Engineer: An exposed phenylalanine sits among the helices of this site on our target, a putative phosphoglycerate mutase-like protein from Pseudomonadota.

The target sequence is: MRIVIMRHGRPELDLDALKKQKFSSLKLGEIVEQYEQSALEKSQTIPHSSLAISQSCQFALSSDLPRAIGSIEKLGLKEIHETDAVFRESPLPYFNWSWPFLSFFTWAVALRVLWLFGFATNGESIKTARARAQTGAGKLHQYATEHGSVFLLGHGIMNRLIAKELSSKGWKKVESNGENYWSYSVYERL

The starting minibinder, with three helices, is: DQIMLKILKAIPPQNIMDEWELLKKILRDVAEQAIKDGHDPEEIERKLERMIRIARIVMARPPNQ

Predicted structure:
């Protein structure tokens, strides 16, 4: 049995374009909300290995966020596809502070470190995110058992939480190719 | 810590250390508020030390190629 987990492609709101700017945590929260609504950028090229591995699965799952749905469509998987909100990203939590001003990267590190230690202001707690990941891993296991193979098009944080839960279910990572847009990991279970 | 670092790999590396002192201050301010809220000071200080260590590793990563 095989599970492939992939990160969505580049969204129209590209966070790389923001890395020269500094924000309060409140303004960062506005950007986080805009990112959640951002669609997939249409003109990008999918890496050949990512396209090939996505075509090797019998069924496809994704989050219902626009960038994930657009990624499924660009991979040509619409006909064998189902969405589920359980696969949504766990969004970056944030404060309602007007100070200090920091780069997006530095805020992301600060807020994700705090999140790992229980901070959940304006967001989902890590406890809730892990419970969603357990549900998502269970669904992937079920669909891989039913179809022989399943592809997930998801998001960076939630994909990692799901991968941890798959390990506890006896799945072994046999391939991965980084952290960028369209990157993937392959899991197998006998 | 290894598991936490795997989760934090979702954040693209920037290798920007000029904001490091402000990041540490934010983590300390949150920890101090937790102590005011009644959490155990020794437990909070251990968590703060771990948070700073992990944040430093993530902040110092080289940019993606």
């Amino acid at each position: 049995m095989r599970i492939v987990i992939m990160r969505h492609g580049r969204p129209e709101l590209d966070l790389d374009a923001l890395k020269k700017q500094k924000f309060s945590s409140l303004k960062l929260g506005e950007i986080v909300e805009q990112y959640e609504q951002s669609a997939l950028e249409k003109s990008q090229t999918i890496p050949h290995s990512s396209l090939a591995i996505s075509q090797s699965c019998q069924f496809a799952l994704s989050s219902d966020l626009p960038r994930a749905i657009g990624s499924i469509e660009k991979l040509g998987l619409k006909e064998i596809h189902e969405t589920d909100a359980v696969f949504r990203e766990s969004p970056l939590p944030y404060f309602n502070w007007s100070w200090p001003f920091l780069s997006f990267f530095t805020w992301a590190v600060a807020l994700r470190v705090l999140w790992l230690f229980g901070f959940a202001t304006n967001g989902e707690s890590i406890k809730t995110a892990r419970a969603r990941a357990q549900t998502g891993a269970g669904k992937l296991h079920q669909y891989a058992t039913e179809h022989g193979s399943v592809f997930l098009l998801g998001h960076g944080i939630m994909n990692r939480l799901i991968a941890k839960e798959l390990s506890s279910k006896g799945w072994k990572k046999v391939e991965s190719n980084g952290e960028n847009y369209w990157s993937y990991s392959v899991y197998e279970r006998l | 810590d290894q598991i936490m670092l795997k989760i934090l790999k979702a954040i693209p590396p920037q290798n920007i250390m000029d904001e490091w002192e402000l990041l540490k201050k934010i983590l300390r301010d949150v920890a101090e508020q937790a102590i005011k809220d009644g959490h155990d000071p020794e437990e909070i200080e251990r968590k703060l030390e771990r948070m700073i260590r992990i944040a430093r590793i993530v902040m110092a990563r080289p940019p993606n190629q």

Analyst: That is target Phe117, which meets binder helices 1 and 3. Every structure and outcome we discuss is computed, and none rests on a binding measurement.

Engineer: What does p.Ile3Glu do to target engagement?

Analyst: Engagement is predicted to strengthen. In binder helix 1, Ile3 rests against target Lys164. Glu3 keeps that contact and adds a salt bridge to target Arg130, so an acid seems to suit this basic patch. This variant becomes the parent.

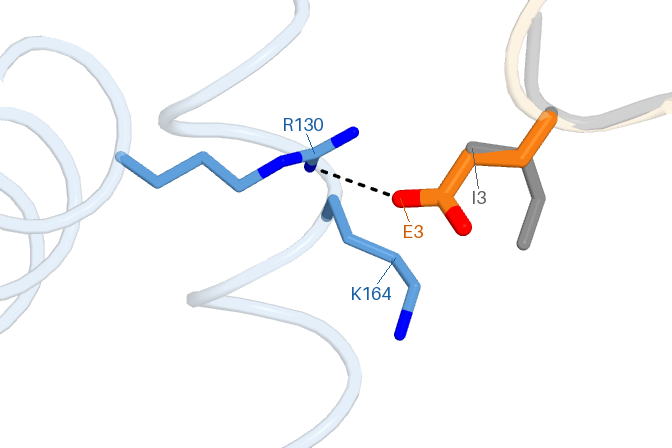
The p.Ile3Glu substitution, with the old side chain gray, the new one orange, and target Arg130 and Lys164 blue. Each close-up shows one of several predicted models, with close polar atoms joined by dashes; the text counts only contacts that most of the models share.

Engineer: Does p.Arg50Glu improve complementarity at the interface?

Analyst: No, predicted binding worsens sharply. Arg50 in binder helix 3 lies against target Phe117, and with glutamate the binder cannot be placed reliably. Arginine may suit the aromatic ring better than an acid does, but there are no new contacts to test that against.

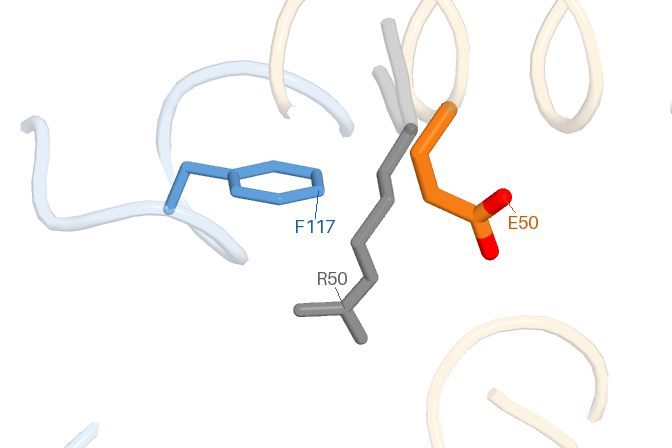
The p.Arg50Glu substitution beside target Phe117.

Engineer: Would p.Met4Pro be a step backward?

Analyst: Yes, modelled binding worsens. Met4 in binder helix 1 covers target Leu116 and Phe117, whereas proline only grazes Leu116. Proline also lacks a backbone amide hydrogen and may distort the helix.

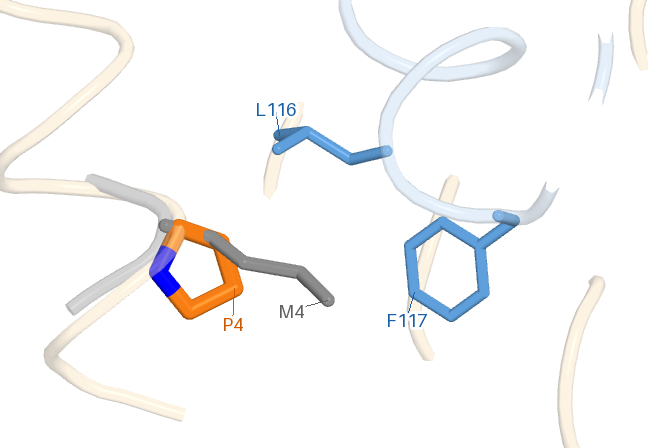
The p.Met4Pro substitution with target Leu116 and Phe117.

Engineer: Good or bad for binding: p.Ile11Val?

Analyst: Bad, by prediction. Binder loop residue Ile11 nestles among target Phe105, Ala108, Val109 and Arg112. Valine, one carbon smaller, keeps only Phe105 and Arg112, and probably underfills the hollow.

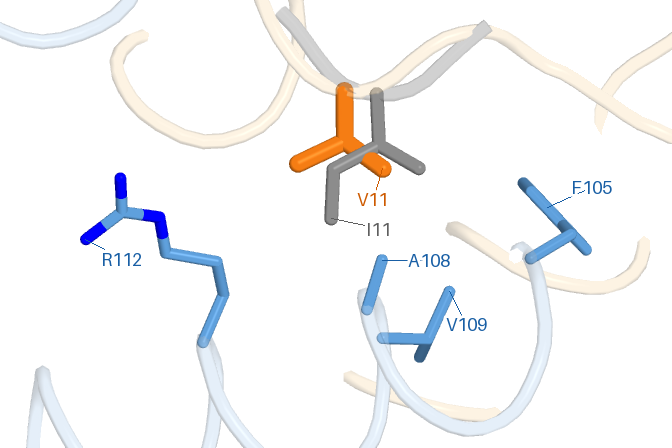
The p.Ile11Val substitution among target Phe105, Ala108, Val109 and Arg112.

Engineer: Does p.Lys47Trp cost us anything in binding?

Analyst: Yes, a large loss is predicted. Lys47 in binder helix 3 lies along target Phe117 and Phe119. The variant docks differently, with tryptophan against target Pro100, Leu102, Trp107 and Ala110. The bulky ring may not fit the original arrangement.

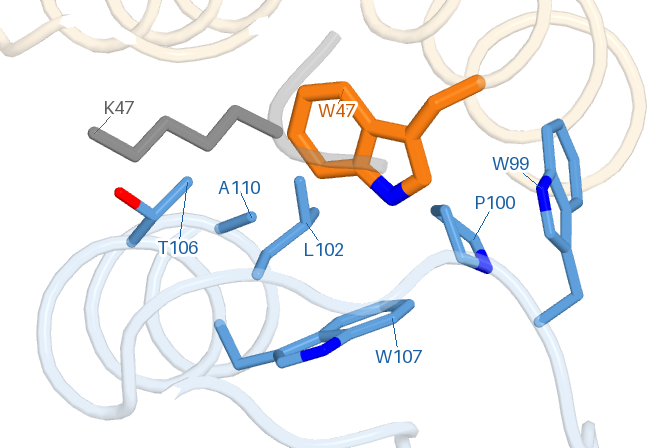
The p.Lys47Trp substitution near target Pro100, Leu102, Trp107 and Ala110, with the old binder laid onto the new pose.

Engineer: What should we expect for engagement from p.Glu19Asp?

Analyst: No real change is expected. In a binder loop, either acid forms a salt bridge with target Lys22 and hydrogen bonds to Thr106 and the Ser103 backbone. The shorter aspartate gives up the Ser103 side chain, apparently at little cost. The parent keeps Glu19.

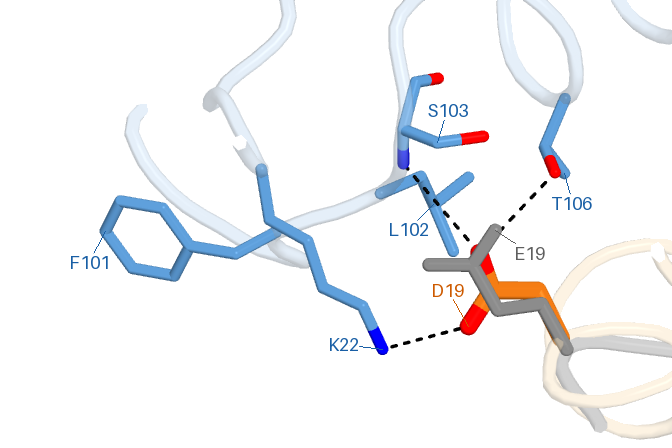
The p.Glu19Asp substitution with target Lys22, Leu102, Ser103 and Thr106.

Engineer: Does p.Ile11Gln improve the fit to the target?

Analyst: No, computed binding is far worse. Of the isoleucine's target contacts, glutamine retains only Phe105, and binder Ala10 loses target Gly156 and Ile157. Together with the valine result, this suggests that the hollow needs both sufficient bulk and a nonpolar surface.

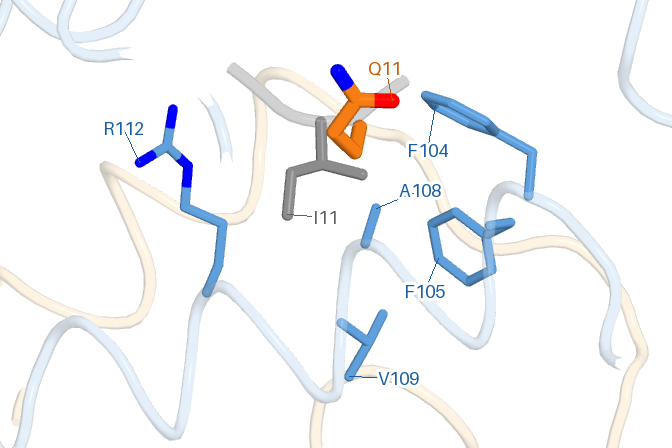
The p.Ile11Gln substitution with target Phe105, Ala108, Val109 and Arg112.

Engineer: Would p.Leu23Val set this binder back?

Analyst: No, it is a predicted step forward. Leu23 in binder helix 2 presses on target Thr106, Val109 and Ala110, while valine just brushes Thr106 and Ala110. The contacts do not explain the gain, though a smaller side chain might relieve crowding. This variant, which also carries Glu3, becomes the parent.

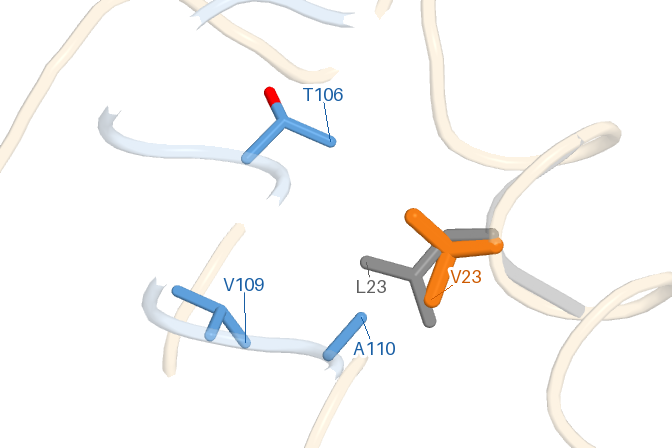
The p.Leu23Val substitution facing target Thr106, Val109 and Ala110.

Engineer: Is p.Ile16Leu good or bad for binding?

Analyst: Neither, as modelled. Binder loop residue Ile16 skims target Ser103, Phe105, Thr106 and Val109. Leucine settles against Phe105, while binder Gln14 loses target Lys19. The two nonpolar isomers seem interchangeable here, and Ile16 stays.

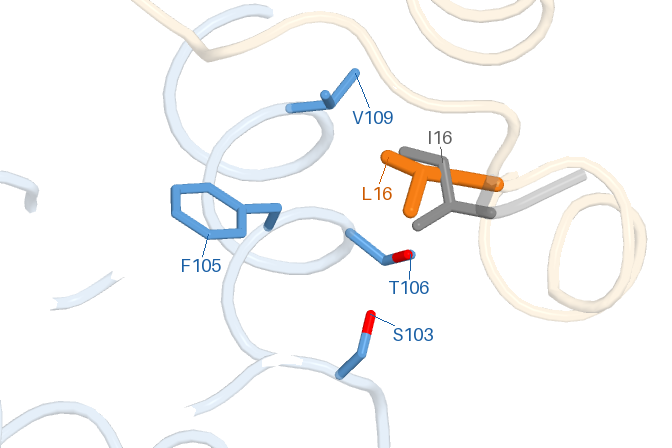
The p.Ile16Leu substitution near target Ser103, Phe105, Thr106 and Val109.

Engineer: Is there a binding cost to p.Ala55Ile?

Analyst: Yes, the predicted cost is heavy. Ala55 in binder helix 3 lightly contacts target Val109 and Val113. Isoleucine meets Leu114 and Phe117 instead, and the binder shifts, taking its Glu3 off target Arg130 and Lys164 and its Met4 off target Leu116. There is probably too little room for the larger residue.

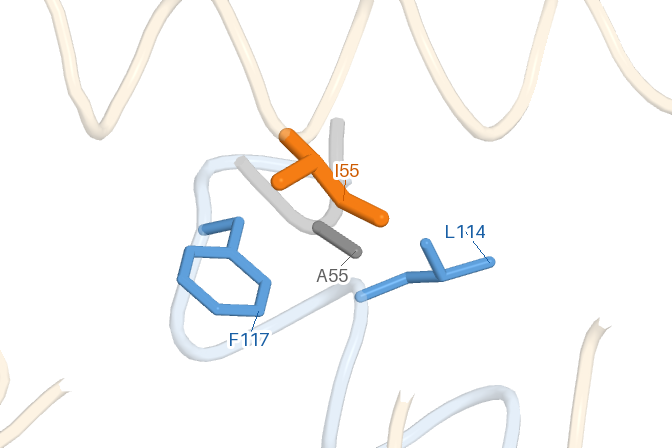
The p.Ala55Ile substitution with target Leu114 and Phe117, the old binder laid onto the new pose.

Engineer: Predict the consequence of p.Ile7Glu for engagement.

Analyst: Much weaker engagement is expected. Ile7 in binder helix 1 sits against target Leu116, Ile157 and Leu161. Glutamate keeps only Leu116 of these and pairs with target Arg160 and Lys164, while binder Glu3 loses Arg130 and Lys164. The new salt bridges apparently cannot repay the lost hydrophobic packing, and the acids may compete for the same patch.

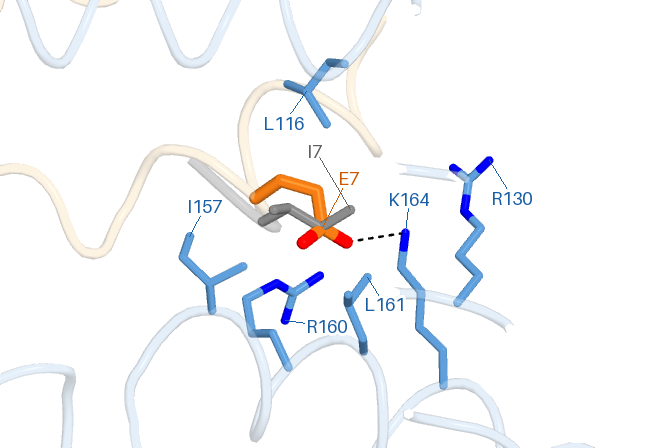
The p.Ile7Glu substitution among target Leu116, Arg130, Ile157, Arg160, Leu161 and Lys164.

Engineer: With Val23 in the parent, does p.Glu19Asp improve complementarity?

Analyst: No, predicted binding is about the same. Aspartate holds the salt bridge to target Lys22 and the hydrogen bond to Thr106, which may be enough. It loses hydrogen bonding to target Ser103, and binder Glu3 loses its bridge to target Arg130, so that bridge may not be the only merit of Glu3. Glu19 stays.

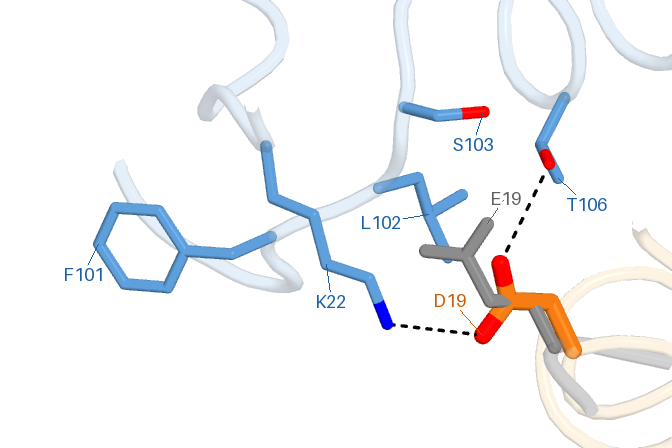
The p.Glu19Asp substitution beside target Lys22, Leu102, Ser103 and Thr106.

Engineer: Would p.Val23Met be a step backward?

Analyst: Yes, computed binding worsens. Methionine restores the packing on target Thr106, Val109 and Ala110 that valine largely lacks. Since leucine also makes those contacts and also trails valine, a compact residue seems to fit better.

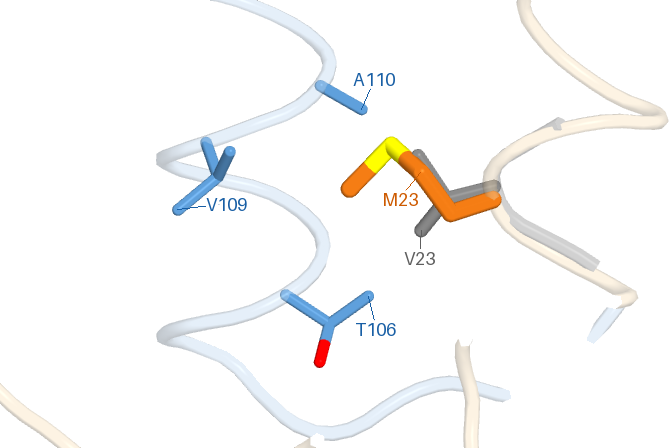
The p.Val23Met substitution facing target Thr106, Val109 and Ala110.

Engineer: Good or bad: p.Met4Ile?

Analyst: Neither, in the prediction. Isoleucine loses target Leu116 but stays on Phe117, which proline does not. A nonpolar residue that reaches the ring and tolerates a helix may suffice. The parent keeps Met4.

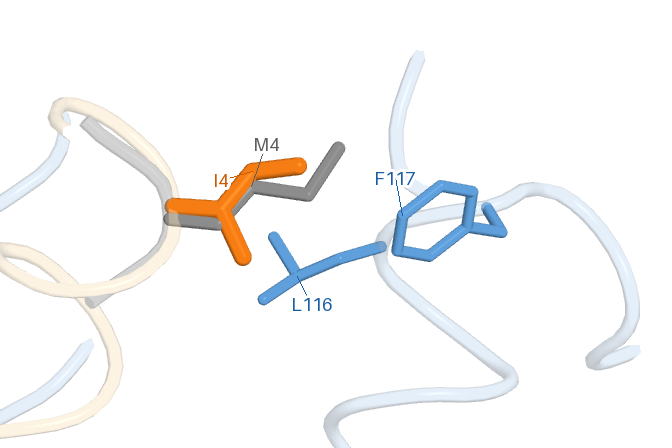
The p.Met4Ile substitution with target Leu116 and Phe117.

Engineer: Does p.Ala34Leu cost us anything?

Analyst: No, predicted binding holds. Ala34 in binder helix 2 scarcely reaches target Phe119. Leucine makes fuller contact, but binder Val30 loses the same ring, so one contact may simply replace another. Ala34 stays.

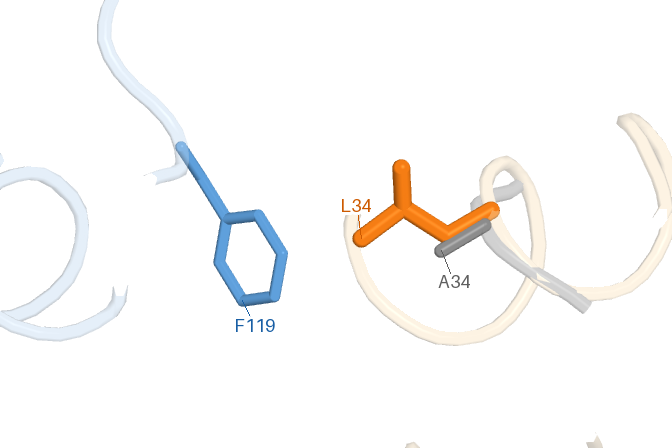
The p.Ala34Leu substitution beside target Phe119.

Engineer: How does p.Ile16Glu affect engagement?

Analyst: Engagement is predicted to weaken. Glutamate trades the isoleucine's light contacts for packing on target Phe105, and binder Val30 and Ile44 lose target Phe119. Leucine reaches Phe105 without penalty, so the likely problem is a charge beside this nonpolar surface.

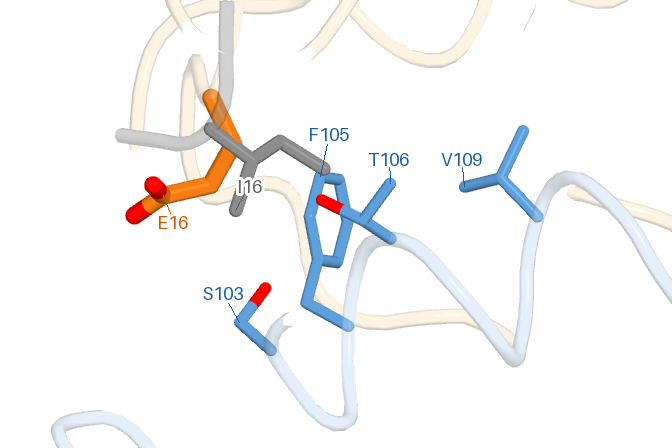
The p.Ile16Glu substitution near target Ser103, Phe105, Thr106 and Val109.

Engineer: Which variant comes out best overall?

Analyst: The one carrying p.Ile3Glu + p.Leu23Val. Its predicted binding is far better than that of the starting design, and its interface is modelled with confidence.

Its sequence is: DQEMLKILKAIPPQNIMDEWELVKKILRDVAEQAIKDGHDPEEIERKLERMIRIARIVMARPPNQ

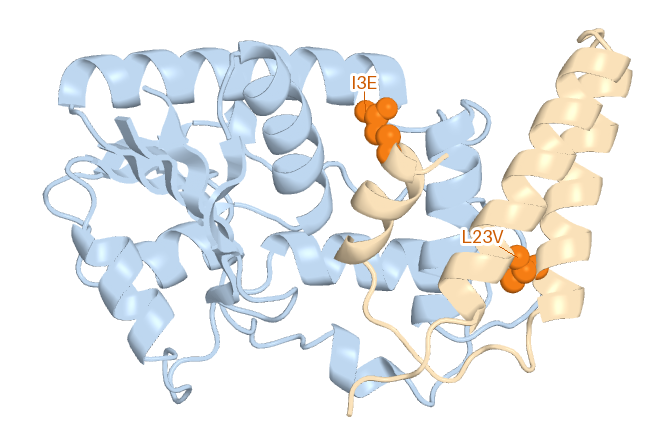
The whole complex, with the target pale blue, the binder pale orange, and the side chains from p.Ile3Glu + p.Leu23Val as orange spheres.

Engineer: So what does this target want from a binder?

Analyst: The predictions favor a snug hydrophobic center with acids at its edges. Isoleucine suits binder position 7, against target Leu116, Ile157 and Leu161, and position 11, against target Ala108, Val109 and Arg112. Around target Phe117, they favor methionine or isoleucine at binder position 4, with Lys47 and Arg50 retained. At the edges, binder Glu3 suits target Arg130 and Lys164, and either acid at position 19 serves target Lys22.

They also favor compact side chains facing the target helix around Val109 and Ala110, namely binder Val23 and Ala55. They weigh against proline at binder position 4, glutamate at 7, 16 or 50, a smaller or polar residue at 11, tryptophan at 47, and extra bulk at 23 or 55, even where the substitution brings new contacts.